# Recognising a charged surface on ribosomal protein eS24

A surface rich in charged side chains poses a difficult chemical problem: its groups are already well solvated, and a binder must compensate for the water it displaces. This site on the small ribosomal subunit protein eS24, from an unclassified Candidatus Bathyarchaeota, mixed lysines, arginines and glutamates with a histidine and a few nonpolar residues. Its partner here was a helical minibinder of 76 residues. The structures and binding effects described, however plausible, were all computed rather than measured.

Target sequence: MGPGVHEHHGGEELKLELTSTKNNPLIGRREVAFRVEEKSTPDRSGIKVELATALRVNLDQVYVQEIETKSGTHVTLGVAHVYDDPATALKVEPKHVIKRNEPKAKTEGKEAA

Starting binder: SEDDEEFEQLLELPIEVLEEHVESAYRYAKDDEEARKLIKKLKKLIKDLKEGKISKEEAIRKYAKYYNKVEKIIEN

The predicted pose of the binder on its target:
């Protein structure tokens, strides 16, 4: 019959917890450790959104560093740098981090017009 | 020029930030042997700079060369 009902949770909320915060006023940034519990490894862009929301800052202020999912668990640990001024981030962050934190450019999708 | 601009930007960074760049690059390099060798050279430059064996200007000239190669490797 029609048993093809499935439960995909594409819109499921990330369970992000801030585990520590260290201010670095000389640079003008916060160094934030976080923990995400989710069945699959969350991507960097999703983590950026959750951090920006939790910290009440703009996305261009948040630079996720390296993340690591603990083997055999649903837990991902990571660190992010959160800058007071986005211009400072572009001067201080390593280029490889900046590049990985850039919004993914969409191919132009001009379907709406 | 872009090379001169990058050199000037690196020269203005505190040594602690340069250390962070190298440690970050190390984590992103993973198993890449070439990147890891270059990172060892970068760590030595920082160590020599901290010990006063080399001026910051001299260190950054070498640092920029090795670091740019590492960036090309790990940005993939």
């Amino acid at each position: 019959m029609g048993p093809g009902v499935h439960e995909h949770h594409g819109g499921e909320e990330l369970k992000l917890e801030l585990t520590s915060t260290k201010n670095n006023p000389l640079i003008g940034r916060r160094e934030v450790a976080f923990r995400v519990e989710e069945k699959s490894t969350p991507d960097r862009s999703g983590i950026k959104v959750e951090l920006a929301t939790a910290l009440r800052v703009n996305l261009d202020q948040v630079y996720v560093q390296e993340i690591e999912t603990k083997s055999g668990t649903h837990v991902t640990l990571g660190v992010a740098h959160v800058y007071d001024d986005p211009a400072t981030a572009l001067k201080v962050e390593p280029k490889h981090v900046i590049k990985r934190n850039e919004p993914k450019a969409k191919t132009e999708g001009k379907e709406a017009a | 020029s872009e090379d001169d601009e990058e050199f000037e930007q690196l020269l203005e960074l505190p040594i602690e930030v340069l250390e962070e760049h190298v440690e970050s690059a190390y984590r992103y390099a993973k198993d890449d042997e070439e990147a890891r060798k270059l990172i060892k050279k970068l760590k030595k430059l920082i160590k020599d700079l901290k010990e006063g064996k080399i001026s910051k200007e001299e260190a950054i000239r070498k640092y920029a060369k090795y670091y740019n190669k590492v960036e090309k490797i790990i940005e993939n």

Initially, the binder's second helix ran from target Ile27 and Arg29 towards His96 and Gln65, while its fourth helix met the target's Lys95 to Arg100 segment. Each trial mutated the best binder so far, called the parent sequence.

## The target helix around His96

The first trial combined Leu13 to Lys with Ile74 to Thr, and the resulting binder was predicted to engage the target far less tightly than the parent sequence. Leu13, in a loop, had grazed target Lys91 and Val92. Ile74, in helix 4, had rested against target His96 and hydrogen-bonded through its backbone to Arg100. The variant could not be placed reliably, and either mutation could have been responsible.

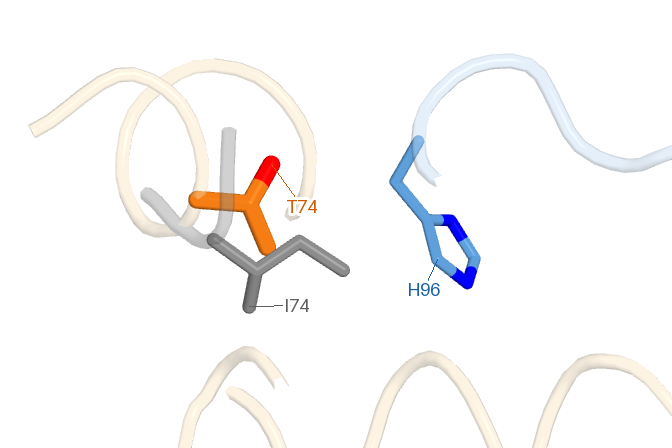
Ile74 to Thr, overlaid on the parent pose beside target His96, with the old side chain gray, the new one orange and the target blue. Only one of the repeated predictions is pictured each time, with dashes for its possible hydrogen bonds; a bond that most other predictions lack is treated as absent in the text.

Ala25 to His, in helix 2, gave a much weaker predicted binder. The alanine had only brushed target His96, and no dependable pose emerged with histidine. The larger ring may have been hard to accommodate in this particular sequence.

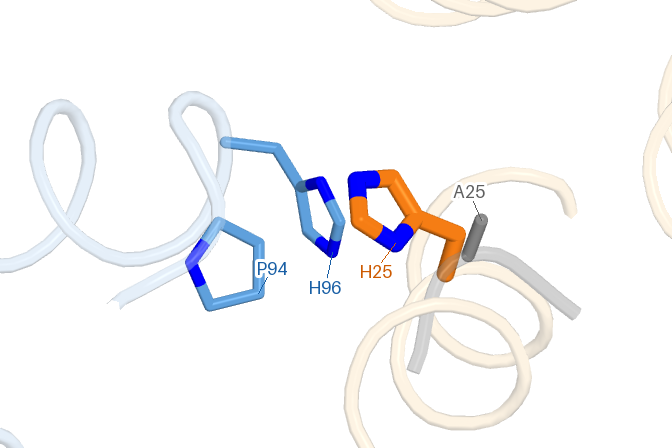
Ala25 to His, overlaid on the parent pose, with target Pro94 and His96.

For Glu6 to Arg, Leu38 to Tyr and Glu75 to Asp together, predicted binding went up. In helix 4, the shorter acid at position 75 exchanged a salt bridge to target Lys99 for one to Arg100. Position 6, in helix 1, traded its salt bridge to target Lys95 for a like-charge encounter, while position 38, in helix 3, remained without a lasting contact. The Arg100 pairing may have helped, although it was not isolated. All three mutations were carried forward.

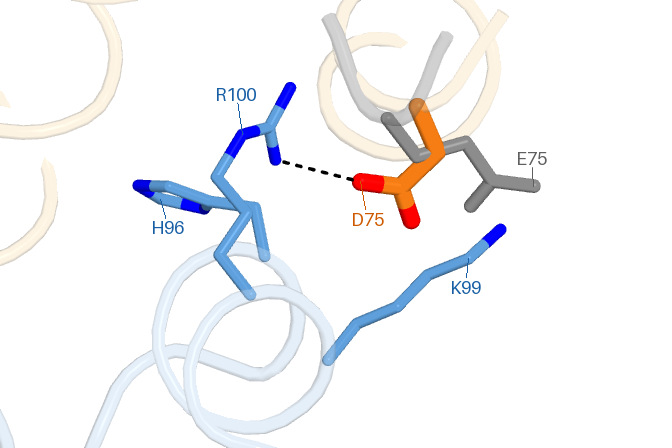
Glu75 to Asp, with target His96, Lys99 and Arg100.

## The surface facing the binder's second helix

The binder bearing Leu13 to Met and Arg27 to Met was expected to hold the target less tightly than its parent. Position 13 gave up its packing against target Val92 and merely grazed Lys91. Met27 lay against target Glu66 but could not reproduce the arginine's salt bridge, and binder Glu71 lost its packing against target Lys95. Any of these losses could have contributed.

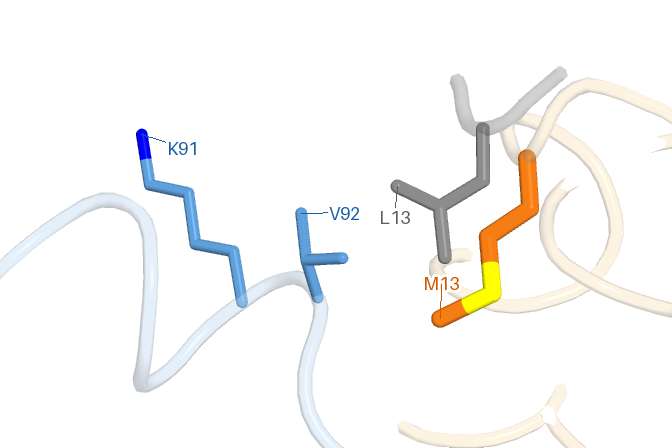
Leu13 to Met, with target Lys91 and Val92.

Ala25 to Ile produced a far weaker binder in the prediction. The isoleucine settled against target His96, but binder Glu71 lost both its packing and its hydrogen bonds with that residue. The branched side chain apparently gained a nonpolar contact at the expense of a more valuable polar arrangement.

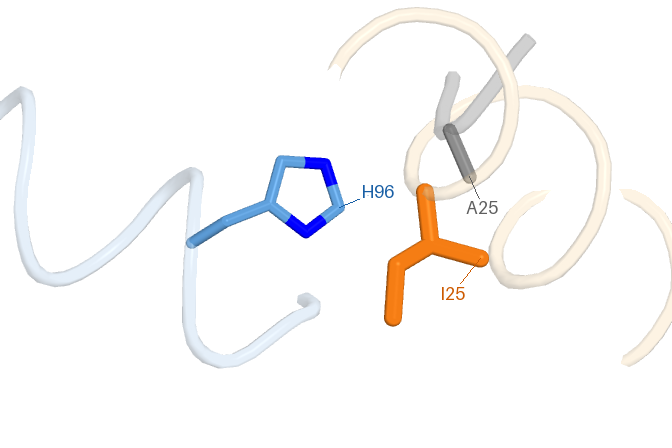
Ala25 to Ile, with target His96.

With Arg6 to Tyr and Tyr28 to Leu, computed binding fell sharply. Tyr6 replaced the like-charge encounter with packing against target Lys95. Leu28 still touched target His96 and Arg100, but lost the tyrosine's contact with Val97 and its hydrogen bonds to Arg44 and the Gln65 backbone. Leucine's lack of a hydroxyl seemed the likelier cause, though the mutations were not separated.

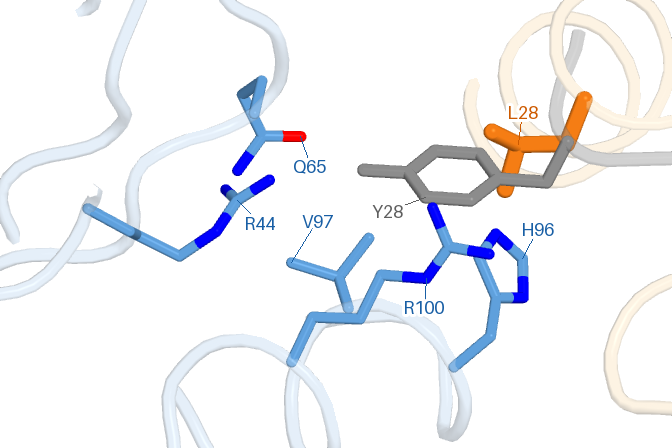
Tyr28 to Leu, with target Arg44, Gln65, His96, Val97 and Arg100.

The binder carrying Glu20 to Met was modelled as engaging less tightly than the parent sequence. Glu20 had formed a salt bridge with target Arg29 despite lying near target Glu31. Methionine removed that repulsion and leaned on Arg29, which apparently did not repay the lost ion pair.

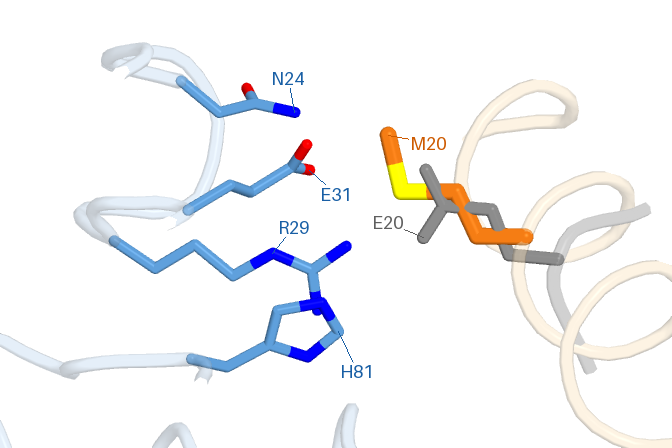
Glu20 to Met, with target Asn24, Arg29, Glu31 and His81.

## The charges at target Lys95 and Arg29

Arg6 to Glu with Leu49 to Ala gave a binder of comparable predicted strength, and the parent sequence was retained. The restored glutamate only skimmed target Lys95, without recovering its original salt bridge, and binder Glu71 lost its packing on that lysine. Position 49, in helix 3, had no persistent target contact in either form. The result suggested that the charge at position 6 mattered little here.

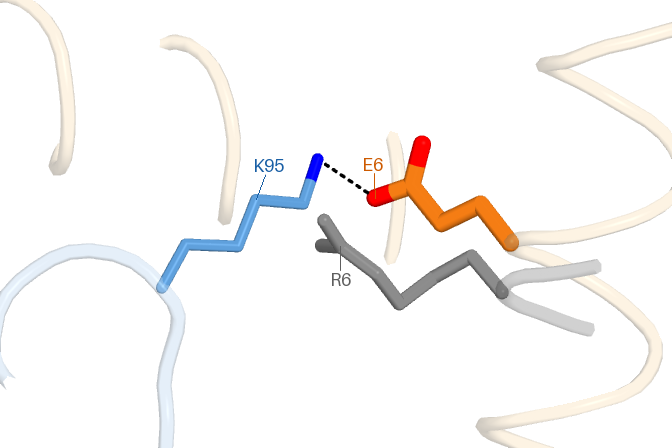
Arg6 to Glu, with target Lys95.

For Glu71 to Lys, predicted binding dropped steeply. This helix 4 glutamate had packed against target Lys95 and His96, hydrogen-bonding to both backbones and to the histidine side chain. Lysine yielded no reliable pose, plausibly because it put a positive donor where a negative acceptor had complemented a basic helix.

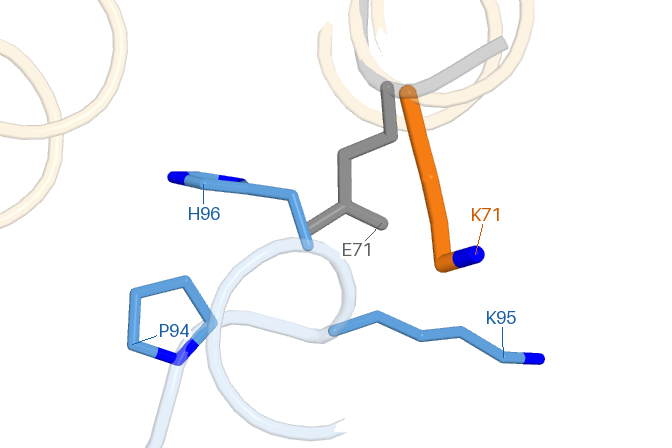
Glu71 to Lys, overlaid on the parent pose, with target Pro94, Lys95 and His96.

The binder bearing Glu20 to Lys was predicted to engage far less tightly than its parent. The salt bridge to target Arg29 disappeared, and the lysine found no steady partner, even in nearby target Glu31. Methionine had at least preserved contact with the arginine, which could explain its smaller penalty.

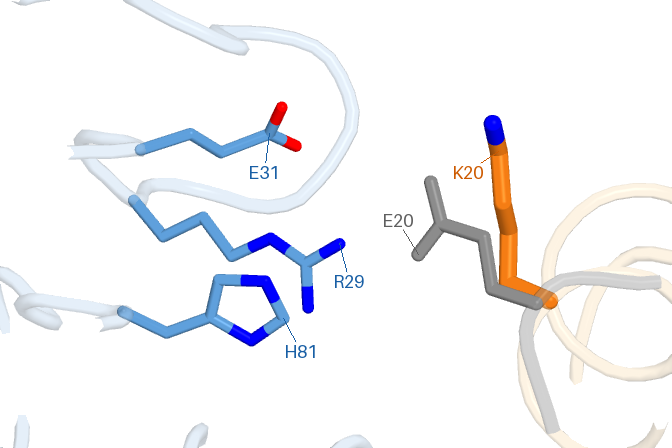
Glu20 to Lys, with target Arg29, Glu31 and His81.

Glu71 to Leu made a weaker predicted binder. Leucine preserved the packing against target Lys95 and His96 but lost the hydrogen bonds, while binder Tyr28 gained a contact with target Glu66. The decline was milder than with lysine, suggesting that packing supplied part of this position's value and the carboxylate added to it.

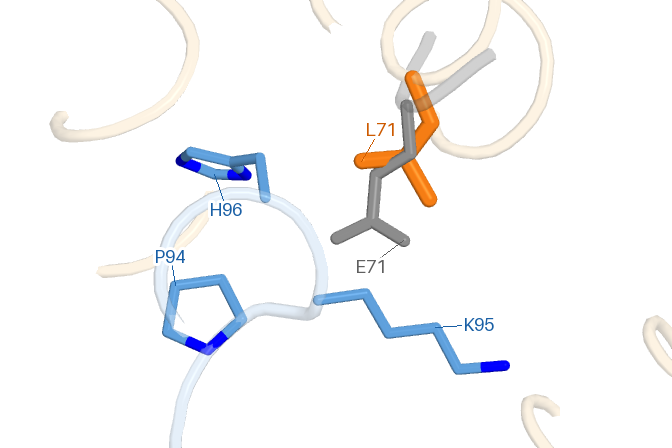
Glu71 to Leu, with target Pro94, Lys95 and His96.

## From target Val92 to His96

With Leu11 to Lys and Val17 to Ile, computed binding rose. Position 11, in helix 1, made no sustained target contact before or after. In helix 2, Val17 had lain against target Ile27, whereas the larger isoleucine met Val92. Binder Glu20 also came near the like charge of target Glu93. A better nonpolar fit was a reasonable explanation, but an indirect contribution from Lys11 remained possible. Both mutations entered the parent sequence.

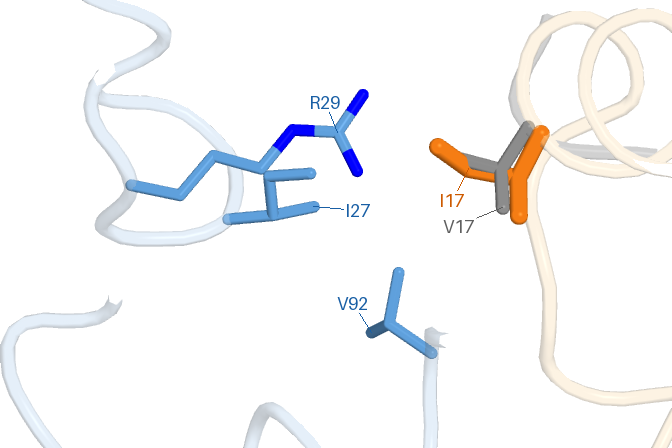
Val17 to Ile, with target Ile27, Arg29 and Val92.

The binder combining Glu16 to Gln, Glu20 to Asp and Ser24 to Thr was expected to engage much less tightly. Along helix 2, Glu16 had brushed target Leu26, Glu20 had paired with target Arg29, and Ser24 had hydrogen-bonded to target His96. Although each mutation was conservative, the variant had no trustworthy pose. A shorter acid might have fallen short of the arginine, or threonine's methyl group might have crowded the histidine.

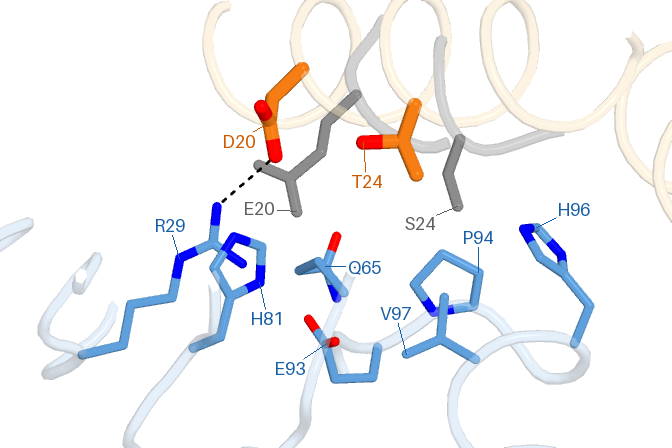
Glu20 to Asp and Ser24 to Thr, with target residues including Arg29, Glu93 and His96.

Ala25 to His, tried again on the current parent sequence, gave a stronger predicted binder and was kept. The histidine packed against target His96, which alanine had scarcely reached, and binder Glu71 retained its hydrogen bonds there. Since the earlier attempt, the binder had acquired Arg6, Lys11, Ile17, Tyr38 and Asp75. These may have adjusted its seating enough to admit the ring, although the contacts did not reveal how.

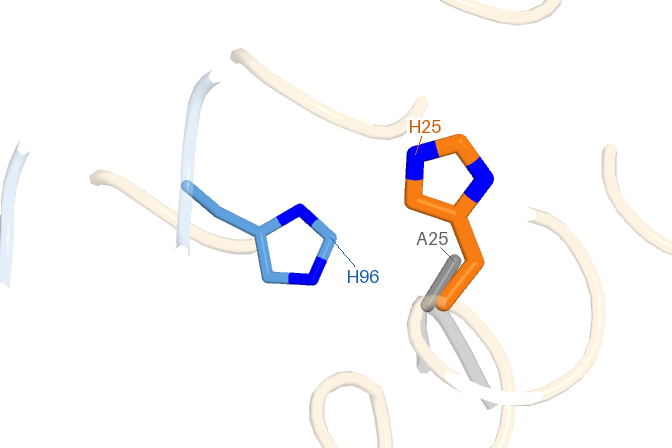
Ala25 to His, with target His96.

## The binder's framework and the flanks of the site

For Leu49 to Ala alone, predicted binding was far down. The leucine had made no stable contact with the target, yet the variant could not be positioned with confidence, so interface contacts offered no explanation. Leu49 may have supported the binder's fold. If so, that need depended on the surrounding sequence, since an earlier parent had tolerated alanine alongside Arg6 to Glu.

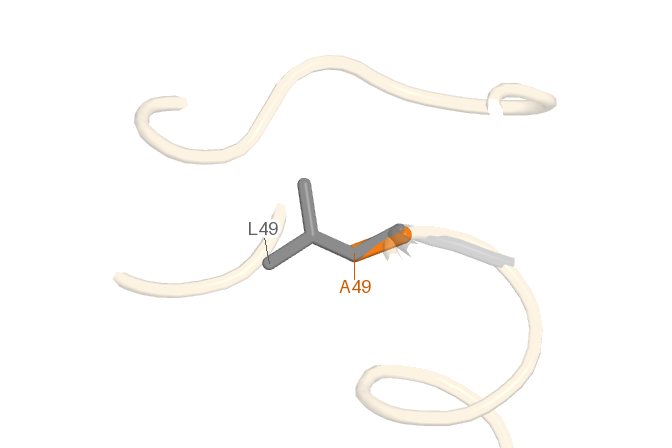
Leu49 to Ala, overlaid on the parent pose, with no target residue near enough to draw.

The binder bearing Glu20 to Leu, Tyr28 to Ala and Glu71 to Asn was computed to engage far less tightly, with no reliable bound arrangement. The mutations removed the acid paired with target Arg29, the tyrosine that reached target Arg44 and Gln65, and the carboxylate at target His96. The loss agreed with earlier trials at these positions but could not be apportioned among them.

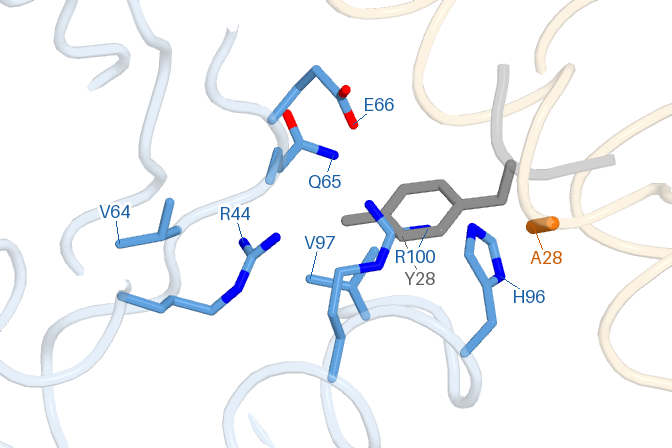
Tyr28 to Ala, with target residues including Arg44, Gln65, His96 and Arg100.

Leu13 to Met with Tyr28 to Asn yielded a much weaker predicted binder, whose placement was uncertain. Leu13 had rested on target Val92, while Tyr28 had combined hydrogen bonding with packing against target His96 and Arg100. Asparagine could form hydrogen bonds in principle, but probably lacked the necessary reach and surface. The methionine may also have contributed.

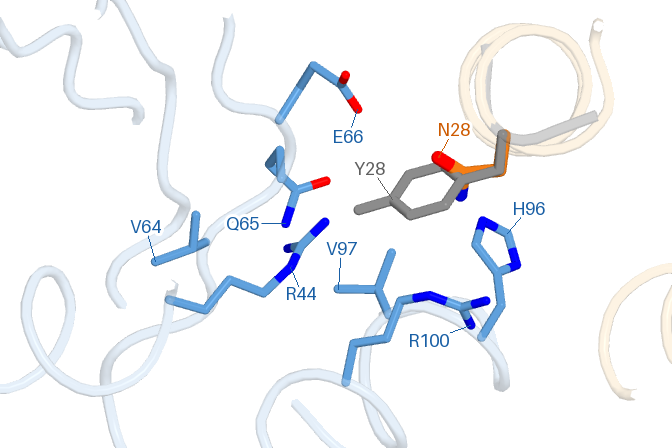
Tyr28 to Asn, overlaid on the parent pose, with target residues including Arg44, Gln65, His96 and Arg100.

With Leu13 to Val and Ile17 to Val, modelled binding declined greatly. Both parent residues had packed against target Val92, and shortening them left no convincing pose. Valine had served at position 17 in earlier parents, so the size of the loss may have reflected position 13 or the combined thinning of this nonpolar patch.

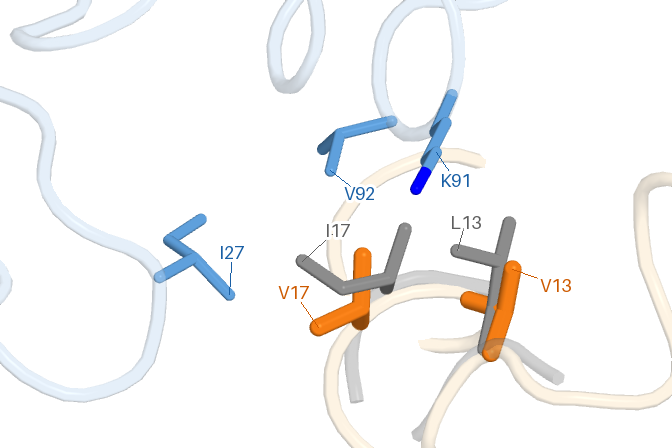
Ile17 to Val and Leu13 to Val, overlaid on the parent pose, with target Ile27, Lys91 and Val92.

The binder carrying Lys72 to Asp was predicted to engage about as tightly as the parent sequence, which stayed unchanged. Neither side chain made a lasting target contact. That probably explained why helix 4 tolerated a charge reversal here but not at neighbouring Glu71.

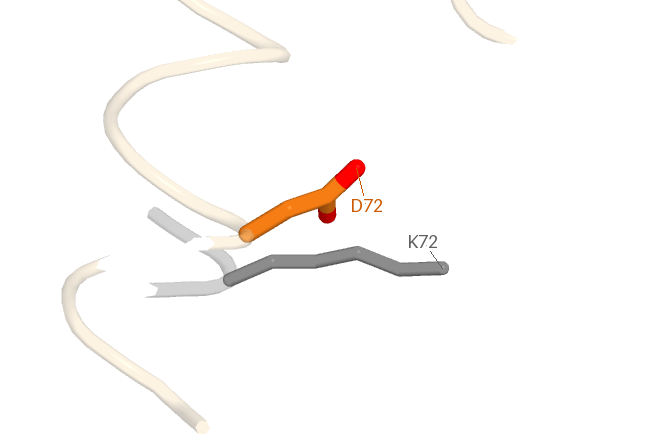
Lys72 to Asp, with no target residue near enough to draw.

## The interface as a whole

The best design carried Glu6 to Arg, Leu11 to Lys, Val17 to Ile, Ala25 to His, Leu38 to Tyr and Glu75 to Asp. It was predicted to bind far better than the starting binder, with a confidently modelled interface.

Final binder: SEDDERFEQLKELPIEILEEHVESHYRYAKDDEEARKYIKKLKKLIKDLKEGKISKEEAIRKYAKYYNKVEKIIDN

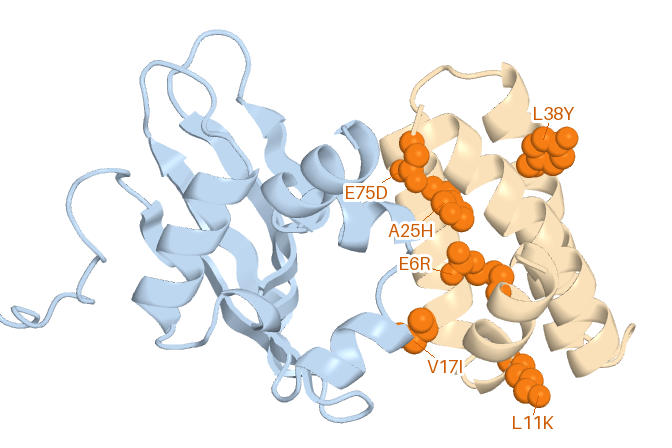
The final complex, with the target pale blue, the binder pale orange and side chains that differ from the start shown as orange spheres.

The predictions favored a binder that surrounded target His96 while satisfying the polar groups around it. Three binder positions appeared central: a glutamate at 71 to hydrogen-bond with that histidine and its backbone, a tyrosine at 28 to pack there while reaching target Arg44 and Gln65, and a glutamate at 20 to pair with target Arg29. The favored design also placed bulky aliphatic residues, Leu13 and Ile17, against target Val92, with Ser24 and Ile74 at target His96 and Asp75 at target Arg100, although these positions were tested only in combinations.

The predictions disfavored neutralising or reversing the acids at binder positions 20 and 71, and combinations that shrank Tyr28 or the nonpolar pair at 13 and 17. Added bulk at position 25 helped only as histidine in the later sequence, where the bonds from Glu71 survived. Trimming Leu49 was risky despite its lack of target contact. At both positions, a mutation's predicted effect in one parent sequence was a poor guide to its effect in another.